Mutations in a helical minibinder against a PTS EIIB type-1 domain

The binder covered a largely hydrophobic patch of β-strands on its target, a PTS EIIB type-1 domain-containing protein from Gammaproteobacteria. Loops and positively charged side chains bordered the patch, and the starting design also reached the target's N-terminal segment. None of these binders was made or assayed, and all structures and effects on binding are computational predictions.

Target sequence: MVSLKSFLHHVTRPQPATTQTLTEEEREQIARLVADFGGQENIESVDACMTRLRVKVKELTRVDTEALQSEGALGVIILGQEVHAIFGKQSDALRKLLDERFRNA

Starting binder, 88 residues: SQAAIQAAINSIRDAIAFLNRMVRRLERARGQAREDLVIIVLDTINLLNELIDHLRAQGGDGREARQAVRQAHQAMRNARRVVRRVQQ

Structure prediction before any mutation:
């Protein structure tokens, strides 16, 4: 079930732009997202379009689509090995944060 | 089967029609949160059309068809819930 509170929070608030000054809340959010996609080793690539986060994964069975909706995704649609999570306008900011985490790992 | 794929496509088209009605309701409302929701629901519709194209290209996997229907219905339910909250 999608958390409406979490969804509206993500849709209506400004996105942080930097990876080095993340709040504790933002760090915890990104860690949860990584876990929801099955862990860092399960993620092959992360991309975004206007309102979607697109994550290619190795093993679809490790992806927790209900958890992603609890994180604020309106919908989660699987197309092949790509998980499309609809996070709204913060999708590109989330992509940047995820990319930075993988670059530093 | 081809029949299962076509039934799934028809079900997804019904979800798209429902989501288009939600977009029209949201467009009559004012406010930034509602505009953001219109964009998100429109992208959900685009994604469901991509799902239809994917199902057509596959040529008959019934398991994938059932998963696609569940995903479309879940997206439709979530959109309805969000629209109701914004309109209250």
């Amino acid at each position: 079930m999608v958390s409406l509170k979490s969804f509206l929070h993500h849709v209506t608030r400004p996105q942080p732009a930097t990876t080095q000054t993340l709040t504790e809340e933002e760090r915890e959010q990104i860690a949860r997202l990584v876990a929801d996609f099955g862990g860092q080793e399960n993620i092959e690539s992360v991309d975004a379009c206007m309102t979607r986060l697109r994550v290619k994964v190795k093993e679809l069975t490790r992806v927790d689509t209900e958890a992603l909706q609890s994180e604020g995704a309106l919908g989660v649609i699987i197309l092949g090995q790509e998980v499309h999570a609809i996070f709204g306008k913060q999708s590109d900011a989330l992509r940047k944060l995820l990319d930075e985490r993988f670059r530093n790992a | 089967s081809q029949a299962a794929i076509q039934a799934a496509i028809n079900s997804i088209r019904d979800a798209i029609a429902f989501l288009n009605r939600m977009v029209r309701r949201l467009e009559r409302a004012r406010g930034q949160a509602r505009e953001d929701l219109v964009i998100i629901v429109l992208d959900t519709i685009n994604l469901l059309n991509e799902l239809i194209d994917h199902l057509r290209a596959q040529g008959g996997d019934g398991r994938e068809a059932r998963q696609a229907v569940r995903q479309a219905h879940q997206a439709m339910r979530n959109a309805r819930r969000v629209v109701r909250r914004v309109q209250q």

At the start, helix 2 of the binder lay across the patch. Its I40, T44, L47, L51 and H54 packed against a surface that included target L74, I77, L79, H84, I86 and G88. Binder D43 and E50 formed salt bridges with target R52, and binder D36 formed one with target K89. Helix 3 added contacts with target Q69, the strand from L74 to I78, and the N-terminal V2, L4 and F7. Each step introduced mutations into the parent, meaning the best design up to that point, and was judged against it.

Step 1. N20L left predicted affinity essentially unchanged. This position on binder helix 1 had no steady contact with the target as either asparagine or leucine, so the added hydrophobic surface had no evident partner. Elsewhere, binder I40 lost its packing on target L74. The starting design remained the parent.

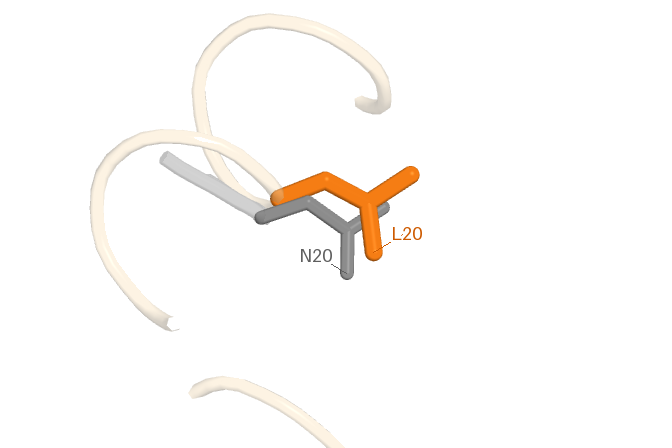
N20L, with the old side chain in gray and the new one in orange; target residues, blue in the close-ups, are too distant to appear here. Each close-up shows one of several predicted models, with close polar atoms joined by dashes; a bond that most other predictions lack is treated as absent in the text.

Step 2. I39A+Q71R was predicted to improve binding. Binder position 39, on helix 2, only grazed target T51 before and after the change. On helix 3, Q71 had packed on target I77 and hydrogen-bonded to the backbone of I78, whereas R71 packed on I78, as the long aliphatic stem of arginine allows. Binder I40 lost contact with target L74, and binder Q74 stopped packing on target Q69. These contacts did not explain the gain, and neither mutation was tried alone. Both were carried forward.

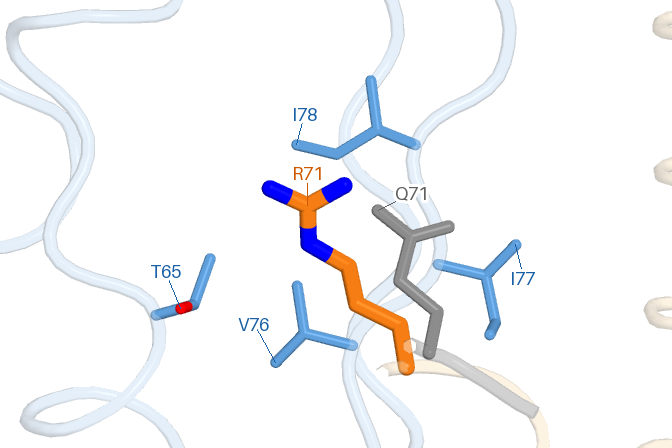
Q71R beside target T65, V76, I77 and I78.

Step 3. With T44I+R71V, predicted affinity was much lower. Binder T44, on helix 2, had packed on target I86, but the more hydrophobic isoleucine made only marginal contact there. The short V71 merely brushed target I77, I78 and L79. The binder shifted, and its L48, L51 and N78 lost their packing on target I77, L79 and V2, respectively. Either substitution could have unsettled the fit, and the parent was kept.

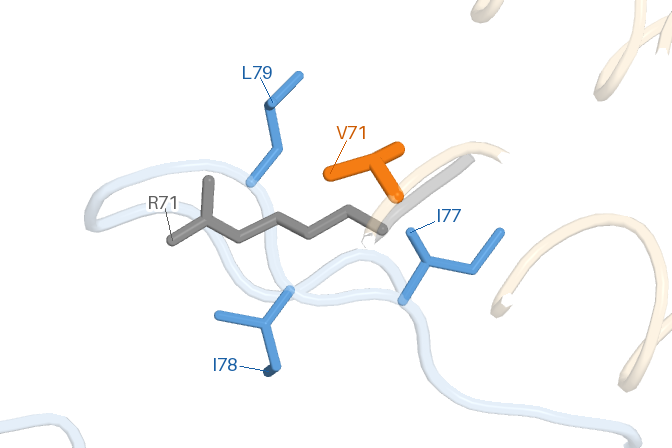
R71V near target I77, I78 and L79, with the old binder superimposed on the new pose.

Step 4. I40L+L47T was predicted to impair binding severely. In the parent, binder I40 packed on target F7, V11 and G88, while binder L47 sat among target R52, I77, H84 and I86. The variant could not be placed on the target with confidence. Threonine is smaller and more polar than leucine and would probably fill the central site poorly, although the altered branching at position 40 may also have mattered. Neither mutation was retained.

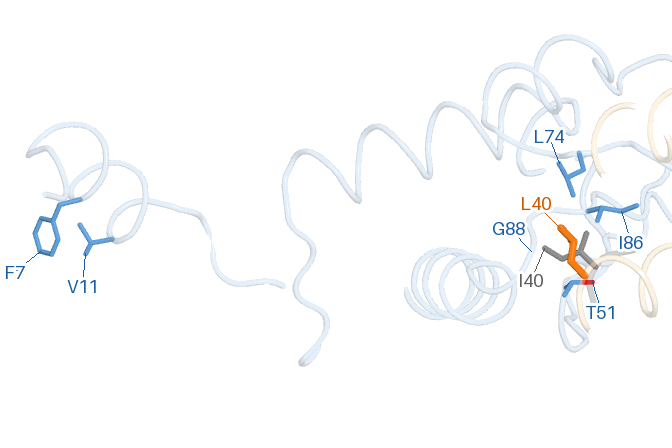
I40L with target F7, V11, T51, L74, I86 and G88.

Step 5. Predicted affinity was far lower for L47S+L51A, which also yielded no reliable binding pose. The two binder leucines, a turn apart on helix 2, had together covered target R52, I77, L79, H84 and I86. Serine and alanine would leave much of that surface uncovered, a plausible cause of the loss, though their separate effects were not resolved. The parent stayed in place.

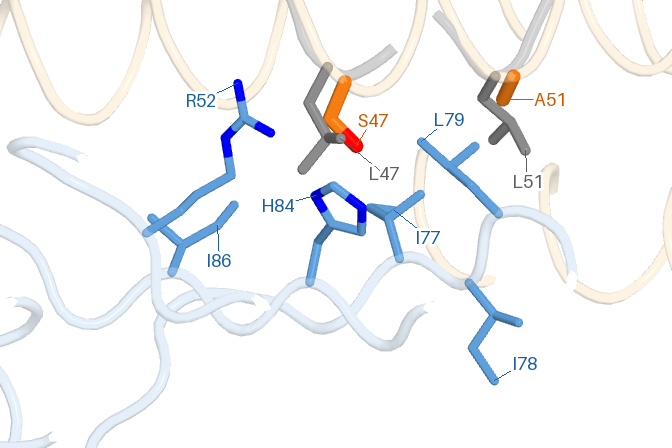
L47S+L51A, superimposed on the earlier design's pose, facing target R52, I77, I78, L79, H84 and I86.

Step 6. I40N alone was predicted to impair binding strongly. The binder moved, and its N40 lay against target L74 and I86 instead of F7, V11 and G88. Binder N78 and V82 also lost their packing on target V2 and F7. An amide is costly to bury without hydrogen-bonding partners, so the result suggested that these largely nonpolar surroundings suited a hydrophobic side chain. Isoleucine was kept.

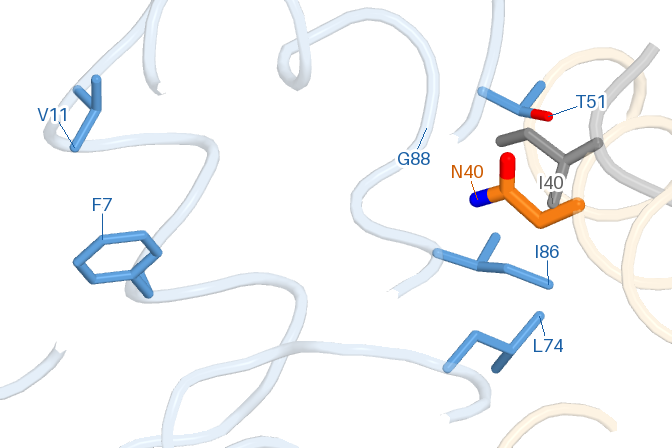
I40N among target F7, V11, T51, L74, I86 and G88.

Step 7. E50D+V82N gave a much lower predicted affinity. Binder E50 had formed a salt bridge with target R52; aspartate, one methylene shorter, lost it and only skimmed target L79. On helix 3, V82 had packed on target L4 and F7, whereas the polar N82 made just a faint contact with target L74. Binder I40 and N78 also came away from target F7 and V2. Both the lost charge pair and the lost hydrophobic packing could have contributed, and the variant was dropped.

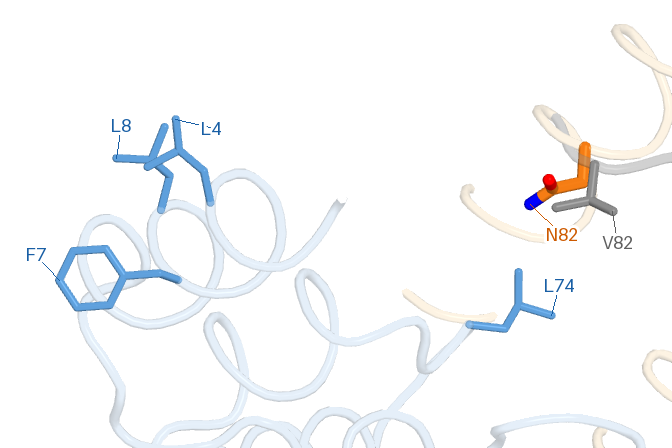
V82N with target L4, F7, L8 and L74.

Step 8. R71Q+A75S was predicted to impair binding. The restored glutamine at binder position 71 packed on target I77 in place of I78. One turn along helix 3, A75 had lightly touched target L74 and G75, and serine was similarly peripheral, near G75 and I77. Binder I40 regained target L74, while binder L48 lost target I77. Together with step 2, this was consistent with a preference for arginine over glutamine, but the accompanying serine prevented a firm assignment. The parent was unchanged.

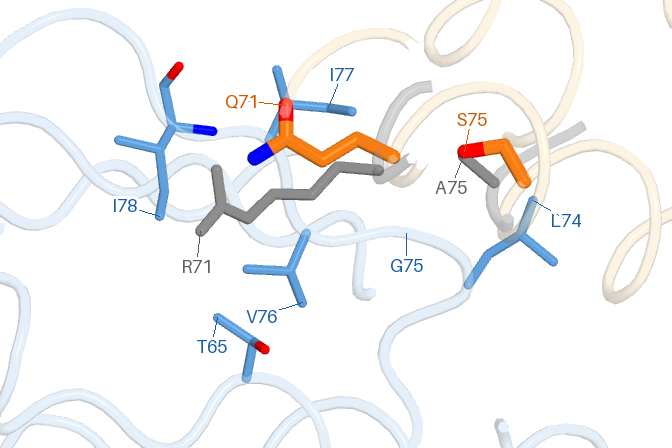
R71Q+A75S alongside target T65 and the stretch from L74 to I78.

Step 9. Predicted affinity was higher with A75Y+R80Q. Where alanine had scarcely reached the target, binder Y75 packed on target L74, G75 and I86. Glycine leaves room on a strand's surface, and an aromatic ring can occupy that space between hydrophobic neighbors. Binder position 80 had no steady contact in either form, making tyrosine the likelier contributor, although it was not isolated. The gain came despite the loss of binder D43's packing on target R52, binder L47's packing on target I86, and binder E50's salt bridge with target R52. The variant became the parent.

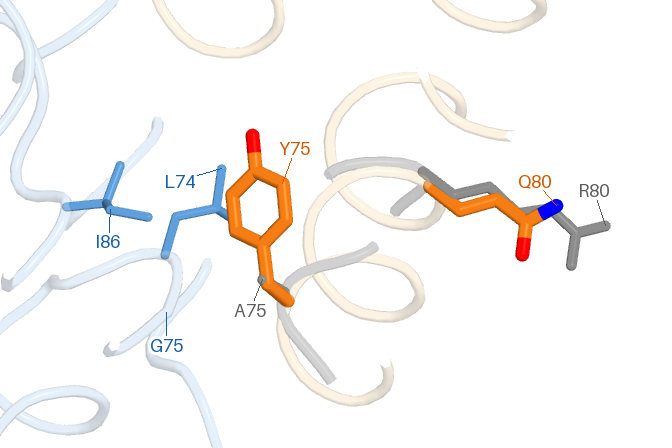
A75Y+R80Q, shown with target L74, G75 and I86.

Step 10. I40L+R71E was predicted to impair binding greatly, and no dependable pose emerged. Binder I40 had been packing on target F7, T51 and G88, and binder R71 on target I78. The pair changed the branching at one site and reversed the charge at the other. I40L had also been present in step 4, with the same outcome, which cast suspicion on leucine without establishing it as the cause. Both mutations were discarded.

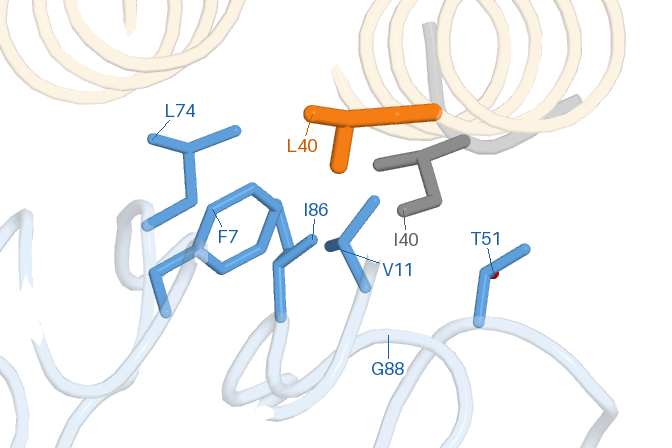
I40L, overlaid on the earlier design's pose, with target F7, V11, T51, L74, I86 and G88.

Step 11. For H54R, predicted affinity was far lower. Binder H54, toward the end of helix 2, had packed on target L79. The arginine had no steady target contact, and the binder adopted a different pose. A flexible, charged side chain may have been a poor substitute for a flat ring against leucine, particularly on a surface that already carried arginines. Histidine was retained.

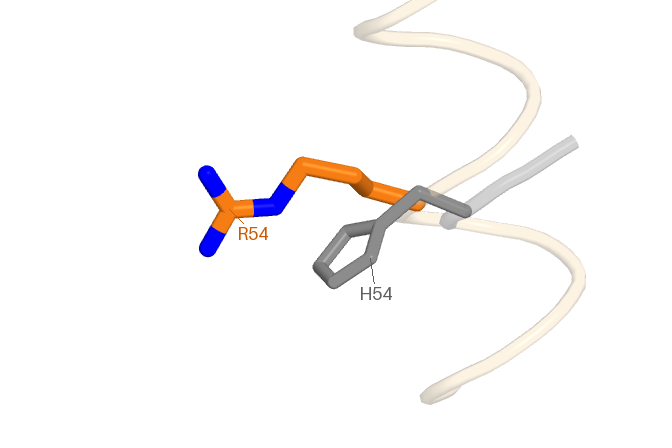
H54R, with the old binder superimposed on the new pose and no target residue near enough to be drawn.

Step 12. A33E was predicted to improve binding. Binder A33, early in helix 2, had lain at the fringe of target V11 and T12, and glutamate made no steady contact at all. The pose shifted, however, and helix 1 joined the interface: binder S11 hydrogen-bonded to the backbone of target I78, binder A15 packed on target I77, and binder F18 packed on target L74. In exchange, binder T44, L48 and R71 lost their packing on target I86, I77 and I78, respectively. The benefit appeared to be indirect, and the contacts did not show why glutamate favored this arrangement. A33E was carried forward.

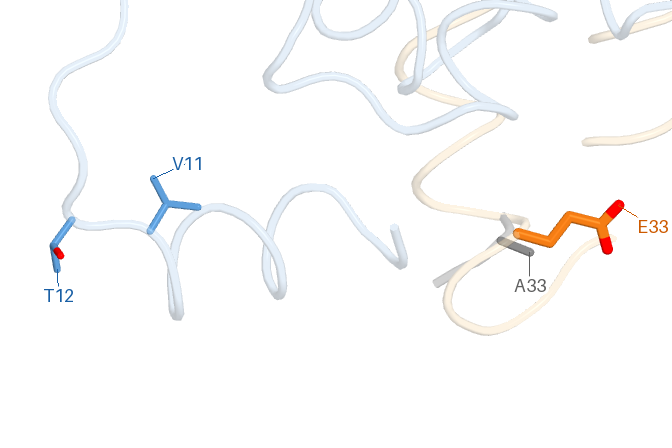
A33E near target V11 and T12.

Step 13. S11W+H54T lowered predicted affinity. Tryptophan at binder position 11 packed on target L79 and G80 but gave up the serine's hydrogen bond to the backbone of target I78. Binder T54 did not maintain the histidine's contact with target L79. Binder F18 gained packing on target I77, and binder M22 and I40 on target L74, but binder A15 lost target I77 and binder L47 lost target I77 and H84. The new packing apparently did not offset the losses, and the parent was kept.

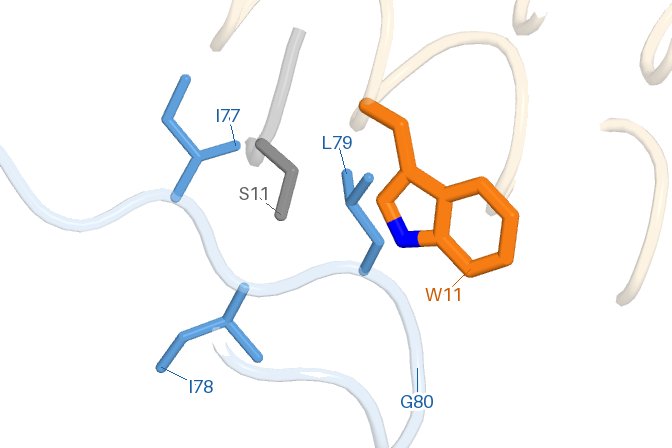
S11W next to target I77, I78, L79 and G80.

Step 14. R25K+L51I made no appreciable difference to predicted affinity. Binder R25, on helix 1, had only grazed target L74, and lysine had no steady contact. Binder I51 kept the leucine's packing on target L79 but not on I77. Binder D43 gained packing on target R52, while binder E50 lost it on target L79. A hydrophobic residue of equal size thus seemed acceptable at binder position 51, but the pair was not adopted.

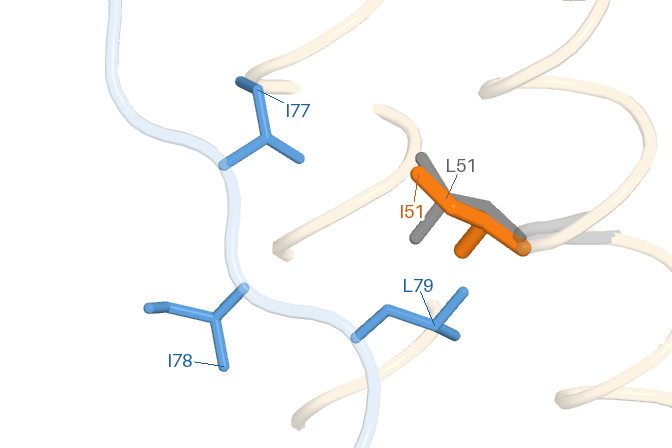
L51I opposite target I77, I78 and L79.

Step 15. Predicted affinity stayed about the same with A39Y+H54Y. Binder position 39 packed on target M50 as either alanine or tyrosine, suggesting room for a larger group beside this loop. Binder Y54 preserved the contact with target L79 and extended it to G80, while binder E50 lost its packing on target L79. In light of steps 11 and 13, a ring appeared to suit binder position 54 better than arginine or threonine. The parent again stood.

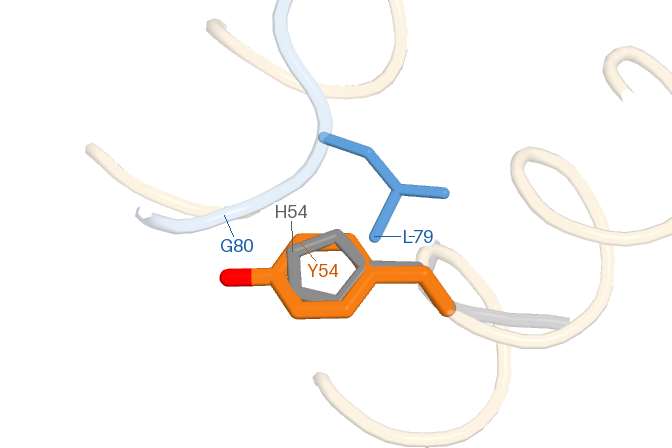
H54Y with target L79 and G80.

Step 16. A39F+D43L was predicted to impair binding sharply. Binder D43 had packed on target M50 and T51, hydrogen-bonded to both the backbone and side chain of T51, and formed a salt bridge with target R52. Leucine could make none of these polar interactions and packed on target R52 and I86 instead. Binder F39 contacted target T51 rather than M50. Binder F18 gained target I77, but binder L47's packing and binder E50's salt bridge on target R52 both disappeared. Because an aromatic residue had been tolerated at position 39 in step 15, D43L was the more probable cause, though it was not tried alone. The variant was set aside.

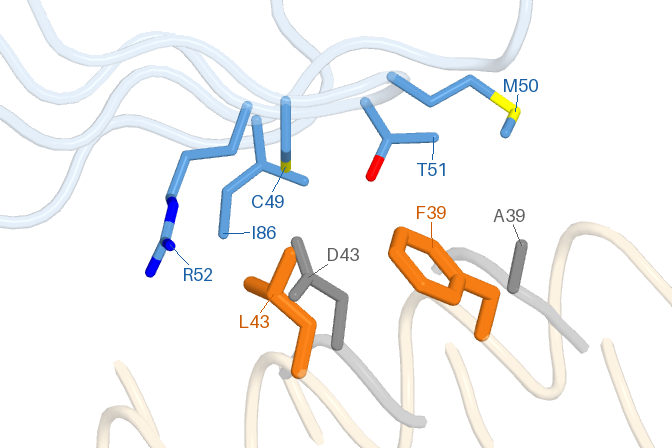
A39F+D43L with target C49, M50, T51, R52 and I86.

The best design overall was that of step 12, carrying A33E+I39A+Q71R+A75Y+R80Q. Its predicted affinity was much higher than that of the starting binder, and its interface was modelled with confidence.

Final sequence: SQAAIQAAINSIRDAIAFLNRMVRRLERARGQEREDLVAIVLDTINLLNELIDHLRAQGGDGREARQAVRRAHQYMRNAQRVVRRVQQ

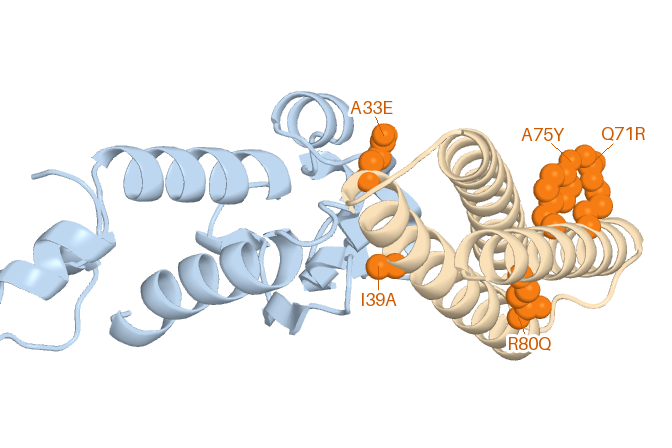
The final complex, with the target in pale blue, the binder in pale orange and the side chains that differ from the start as orange spheres.

The predictions favored a hydrophobic center with acidic residues along its edge. At the center, binder I40 lay on target T51 and G88, binder L47 on target R52, I77 and H84, and binder L51 on target I77 and L79. Isoleucine was the preferred residue at position 40, and positions 47 and 51 appeared to need bulky aliphatic side chains. Position 54 favored a ring, histidine or tyrosine, against target L79. At the edge, binder D43 engaged target T51 and R52, binder E50 reached target R52 and R54, and binder D36, which was never varied, paired with target K89.

In the final pose, helix 1 supplied a hydroxyl from binder S11 to the backbone of target I78, the small binder A15 against target I77, and the aromatic binder F18 over target L74, G75 and I86. Binder Y75 had covered that same patch in step 9, suggesting that it suits an aromatic ring, but neither Y75 nor R71 was among the final contacts. The predictions argued most directly against asparagine at binder position 40 and arginine at 54. On the evidence of paired mutations, they also disfavored leucine at 40, small side chains at 47 and 51, removal of the acid at 43, and shortening of the acid at 50.